Client: The target is a bacterial LTXXQ motif family protein: MKKIIVLLLLLTVSVAQAQKNQKAVALAEKLSKVMEFDEDQNAKLLELILDRNNKKRALRKEYADDKDTFKVKAKEVEKAYNKDLRVLAGIEKFKLLVVYRKAKRAANN

The starting antibody Fv is: VH: QVQLVQSGAEVKKPGSSVKVSCKASGYTFKDYGIHWVRQAPGQGLEWMGEIFALDGETDYNQRFKGRVTITADESTSTAYMELSSLRSEDTAVYYCARSMLYGHGLLVIWGQGTLVTVSS VL: DIVMTQTPLSLSVTPGQPASISCRSSQSLVNIFGTTLLHWYLQKPGQSPQLLIYEVSKRASGVPDRFSGSGSGTDFTLKISRVEAEDVGVYYCMQSVGVRLTFGQGTKLEIK

Consultant: The structures and binding effects here are all model predictions, so experiments might show something different.

Client: Numbering each chain sequentially, the first trial combines heavy-chain Y102M and light-chain F33Y. What happens?

Consultant: Y102 rests against target G90 and I91, and F33 against target K44, L48, D84 and L88. The pair is predicted to diminish binding, so the start remains the template. M102 keeps only G90. Y33 touches target V87 and L88 and hydrogen-bonds to the D84 backbone, while light-chain I32 loses target D51. Reduced packing may be the cost, but neither change can be singled out.

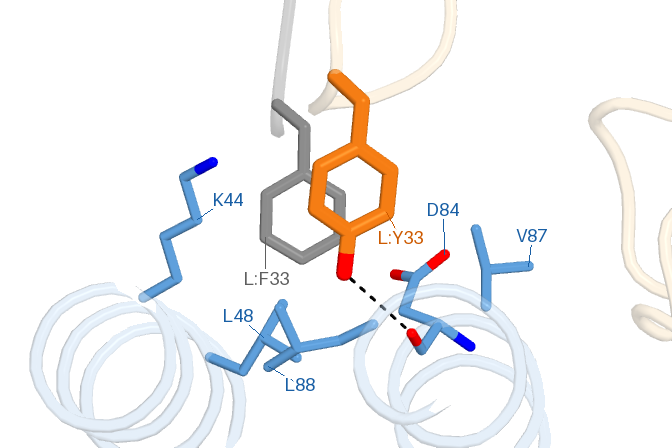
Light-chain F33Y, with the old side chain gray, the new one orange, and target K44, L48, D84, V87 and L88 blue. Throughout, dashed lines are the polar contacts of just the one model drawn; the description keeps to bonds found in a majority of the models.

Client: What about heavy-chain Y102N with H104Y?

Consultant: Y102 touches target G90 and I91, and H104 touches target V87. Together the changes are expected to enhance affinity, and both enter the template. N102 keeps G90 and hydrogen-bonds to the I91 backbone. Y104 keeps V87, lies against target D84 and hydrogen-bonds to it. The added polar contacts plausibly help, though either change could be responsible.

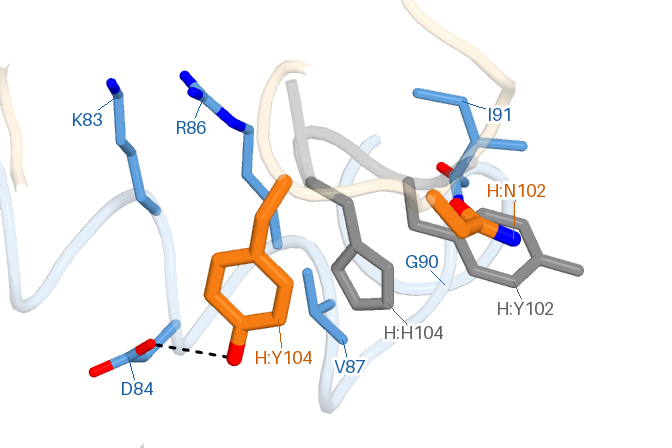
Heavy-chain Y102N and H104Y with target D84, V87, G90 and I91.

Client: How does heavy-chain L101V fare?

Consultant: L101 sits against target I91. The change is predicted to be harmless but brings no gain, so the template stays. Valine still reaches I91, suggesting a smaller hydrophobic group suffices. Heavy-chain N102 loses its contacts with target G90 and I91, apparently without cost.

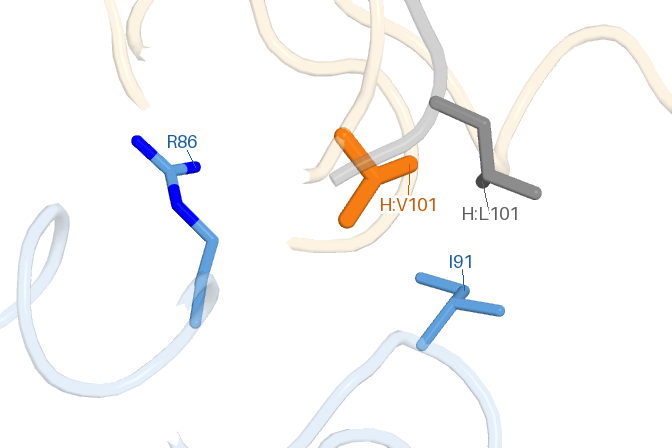
Heavy-chain L101V with target R86 and I91.

Client: And heavy-chain Y104R?

Consultant: Y104 contacts target D84 and V87, with a hydrogen bond to D84. Predicted affinity is about the same, and tyrosine stays. Arginine forms a salt bridge with D84 and lies along target K83 and V87, while heavy-chain N102 again loses its contacts. Both side chains offer a polar tip and a packing surface, which may make them interchangeable here.

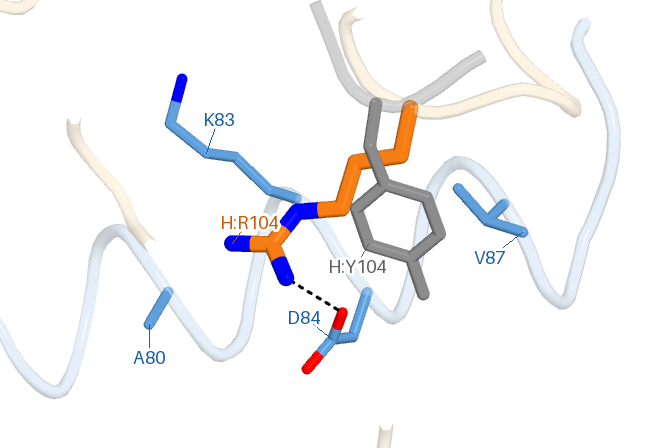
Heavy-chain Y104R beside target A80, K83, D84 and V87.

Client: What does heavy-chain L101R do?

Consultant: The leucine's partner is target I91. Binding is expected to hold steady, so the template is unchanged. Arginine retains I91 and adds a salt bridge to target E92, while the heavy-chain N102 contacts drop away. The charge pair may only repay the cost of shedding water.

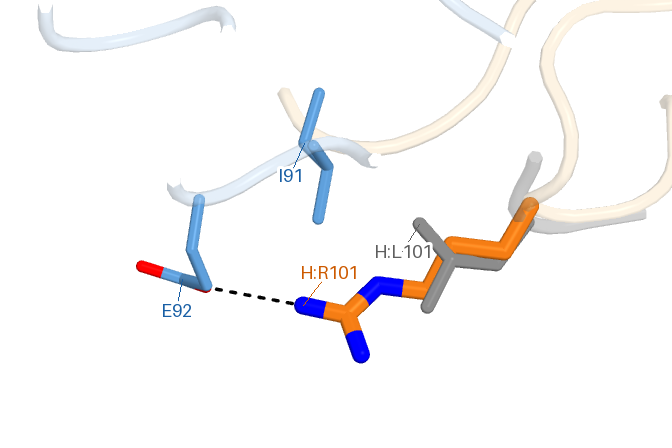
Heavy-chain L101R with target I91 and E92.

Client: Suppose heavy-chain L101F comes with light-chain R100N?

Consultant: L101 touches target I91, and R100 forms a salt bridge with target E76. The combination is predicted to be harmless, though no better, and is not kept. F101 spreads across target R86, G90, I91 and F94, N100 has no lasting contact, and heavy-chain N102 loses its hold. Extra packing might offset the missing bridge, or neither may matter much.

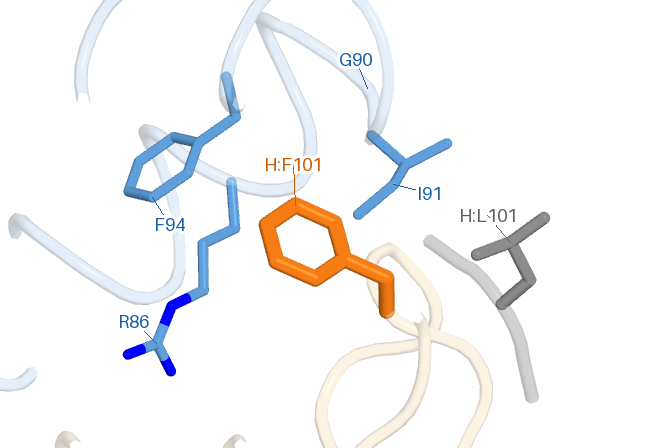
Heavy-chain L101F among target R86, G90, I91 and F94.

Client: What comes of heavy-chain F52E?

Consultant: F52 leans on target R86 and F94. Little difference in affinity is expected, and phenylalanine stays. Glutamate gives up F94 but remains against R86, now with a salt bridge. Charge pairing seems to compensate for the lost aromatic contact.

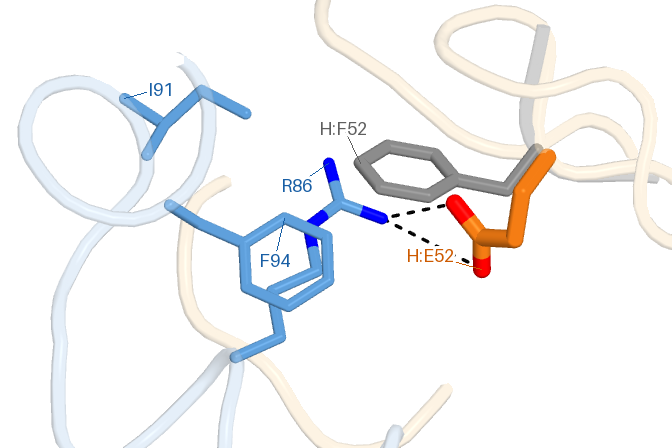
Heavy-chain F52E with target R86, I91 and F94.

Client: And heavy-chain N102Q?

Consultant: N102 touches target G90 and hydrogen-bonds to the I91 backbone. The change is predicted to be neutral, leaving the template as it is. The longer glutamine only grazes target V87, and heavy-chain D55 loses its salt bridge to target R86. This again suggests that the asparagine's contacts are dispensable.

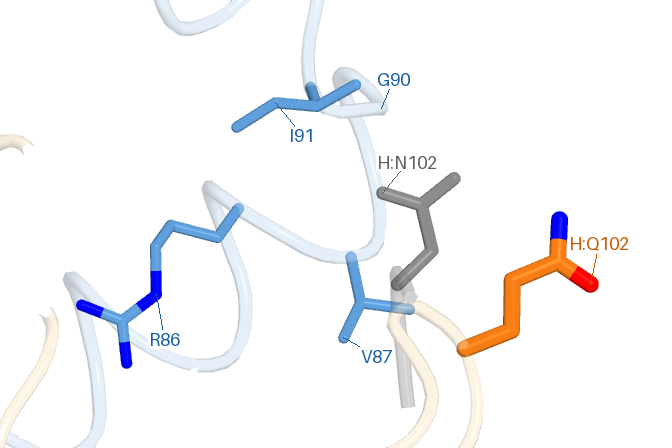
Heavy-chain N102Q near target R86, V87, G90 and I91.

Client: How about light-chain V99D?

Consultant: V99 rests on target A80 and makes a backbone hydrogen bond to target K83. Predicted binding is essentially level, so valine stays. Aspartate loses A80 and sits near the like-charged target E76, but the backbone bond survives and heavy-chain N102 gains packing against target I91. A bond made through the backbone may explain the tolerance for a different side chain.

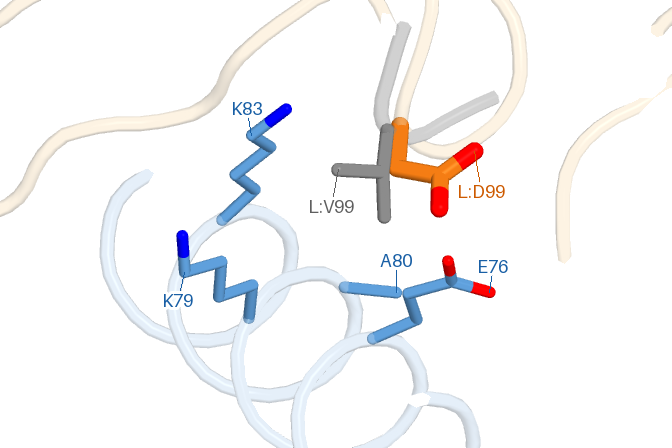
Light-chain V99D with target E76, K79, A80 and K83.

Client: What happens with light-chain F33I?

Consultant: F33 contacts target K44, L48, D84 and L88. This change is expected to reduce affinity and is dropped. Isoleucine touches only target V87 and L88. Heavy-chain Y104 gains target K83 but loses its D84 hydrogen bond, and heavy-chain N102 loses its contacts. A flat, nonpolar ring probably fits this surface best, which would also agree with the trial containing F33Y.

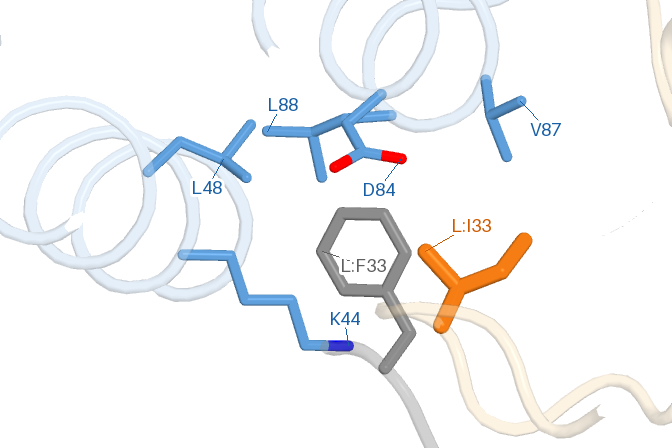
Light-chain F33I among target K44, L48, D84, V87 and L88.

Client: And its neighbour, light-chain I32F?

Consultant: I32 lies against target L48 and D51. Phenylalanine is predicted to boost binding and joins the template. It keeps both contacts and reaches target E47, while light-chain F33 gains target V87. The broader ring likely covers more of this helix, including the carbon portions of the acidic side chains. That apparently outweighs losing the heavy-chain N102 contacts and the bridge from heavy-chain D55 to target R86.

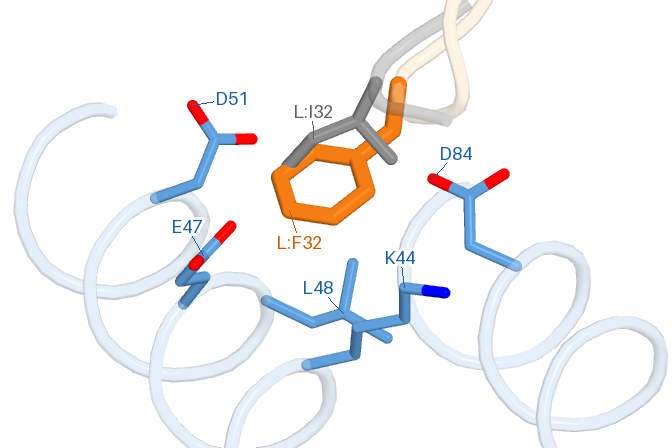
Light-chain I32F with target E47, L48 and D51.

Client: What does heavy-chain L106I do?

Consultant: L106 makes no consistent contact with the target. The change is predicted to be helpful and is carried forward. Isoleucine makes none either, so the contacts do not explain the gain. Its branching near the backbone might influence loop shape, but that is conjecture.

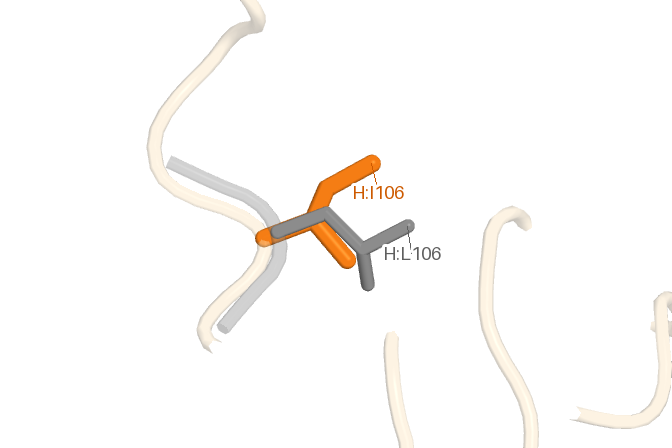
Heavy-chain L106I, with no target residue close enough to draw.

Client: How does heavy-chain G103R compare?

Consultant: G103 has no stable partner on the target. Affinity is expected to stay similar, and glycine remains. Arginine just brushes target V87. Heavy-chain E50 gains a salt bridge to target R86, and heavy-chain N102 regains its contacts. However, heavy-chain L101 loses target I91, and heavy-chain Y104 loses target V87 and its D84 hydrogen bond. These shifts may cancel.

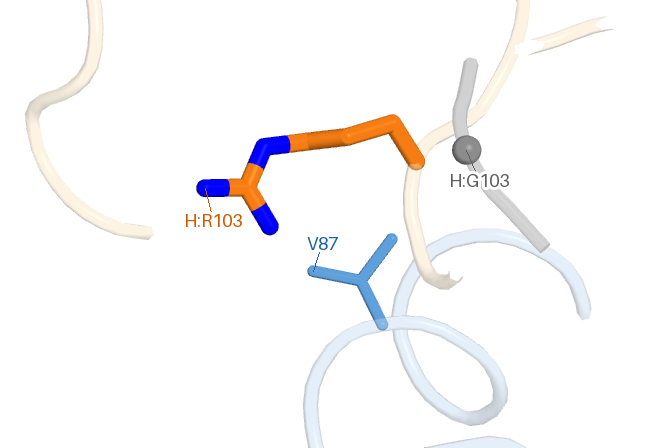
Heavy-chain G103R beside target V87.

Client: What about heavy-chain T58N with light-chain F32L?

Consultant: T58 hydrogen-bonds through its backbone to target K79, and F32 covers target E47, L48 and D51. The pair is expected to hurt, so the template stands. N58 preserves the backbone bond, while L32 loses E47. Light-chain F33 trades target V87 for K44 and L48, heavy-chain E50 gains a bridge to target R86, and heavy-chain Y104 loses its bond to target D84. Removing the ring is a plausible cause, given the I32F result, but this trial does not isolate it.

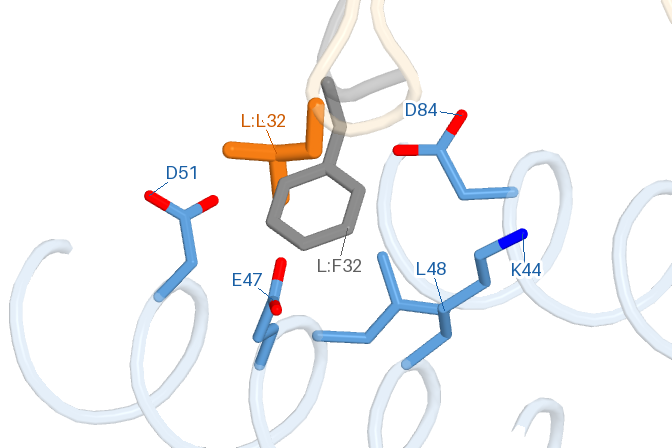
Light-chain F32L with target E47, L48 and D51.

Client: And light-chain G98Q?

Consultant: G98 lacks any persistent target contact. The change is predicted to be harmless, without benefit, and is not kept. Glutamine finds no partner either. Heavy-chain D55 gains target V98, while light-chain V99 loses target A80 and light-chain R100 loses its bridge to target E76, suggesting these contacts are minor or offset one another.

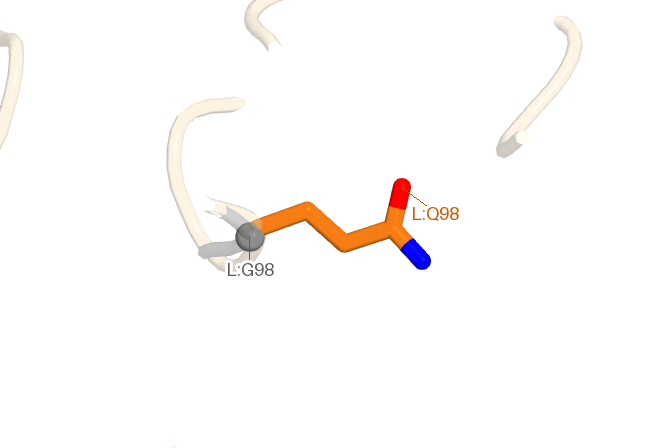
Light-chain G98Q, with no target residue near enough to show.

Client: Which design ranks best overall?

Consultant: The one carrying heavy-chain Y102N, H104Y and L106I with light-chain I32F. It is predicted to bind far better than the start: VH: QVQLVQSGAEVKKPGSSVKVSCKASGYTFKDYGIHWVRQAPGQGLEWMGEIFALDGETDYNQRFKGRVTITADESTSTAYMELSSLRSEDTAVYYCARSMLNGYGILVIWGQGTLVTVSS VL: DIVMTQTPLSLSVTPGQPASISCRSSQSLVNFFGTTLLHWYLQKPGQSPQLLIYEVSKRASGVPDRFSGSGSGTDFTLKISRVEAEDVGVYYCMQSVGVRLTFGQGTKLEIK

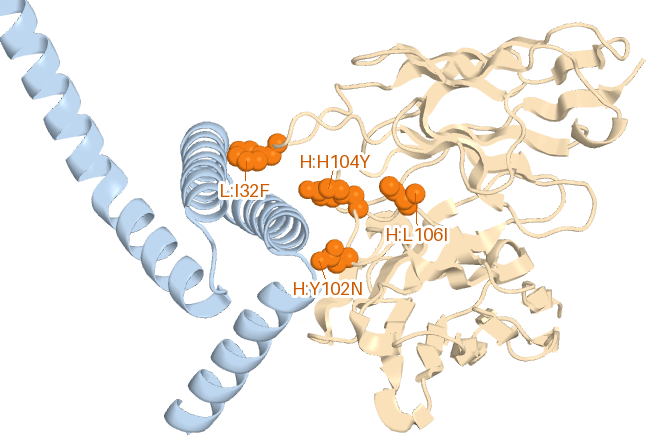
The whole final complex, with the target pale blue, the binder pale orange and side chains that differ from the start as orange spheres.

Client: So what does this target want from a binder?

Consultant: The predictions favor phenylalanines at light-chain 32 and 33, the first over target E47, L48 and D51, the second against target D84, V87 and L88. At heavy-chain 104, tyrosine or arginine suits target V87 while giving D84 a polar partner. Asparagine or glutamine serves at heavy-chain 102, and isoleucine is favored at heavy-chain 106 without a steady contact.

Around these, heavy-chain E50, E57 and D59 supply acids for target K79 and K83, heavy-chain D31 pairs with target K95, and heavy-chain L54 covers target K95 and V98, though no trial tests their importance. Heavy-chain 52 and 101 and light-chain 99 accept quite different side chains, and adding a salt bridge does not by itself raise predicted affinity. The predictions mainly argue against replacing either light-chain ring with a smaller aliphatic side chain, and against combining light-chain F33Y with heavy-chain Y102M.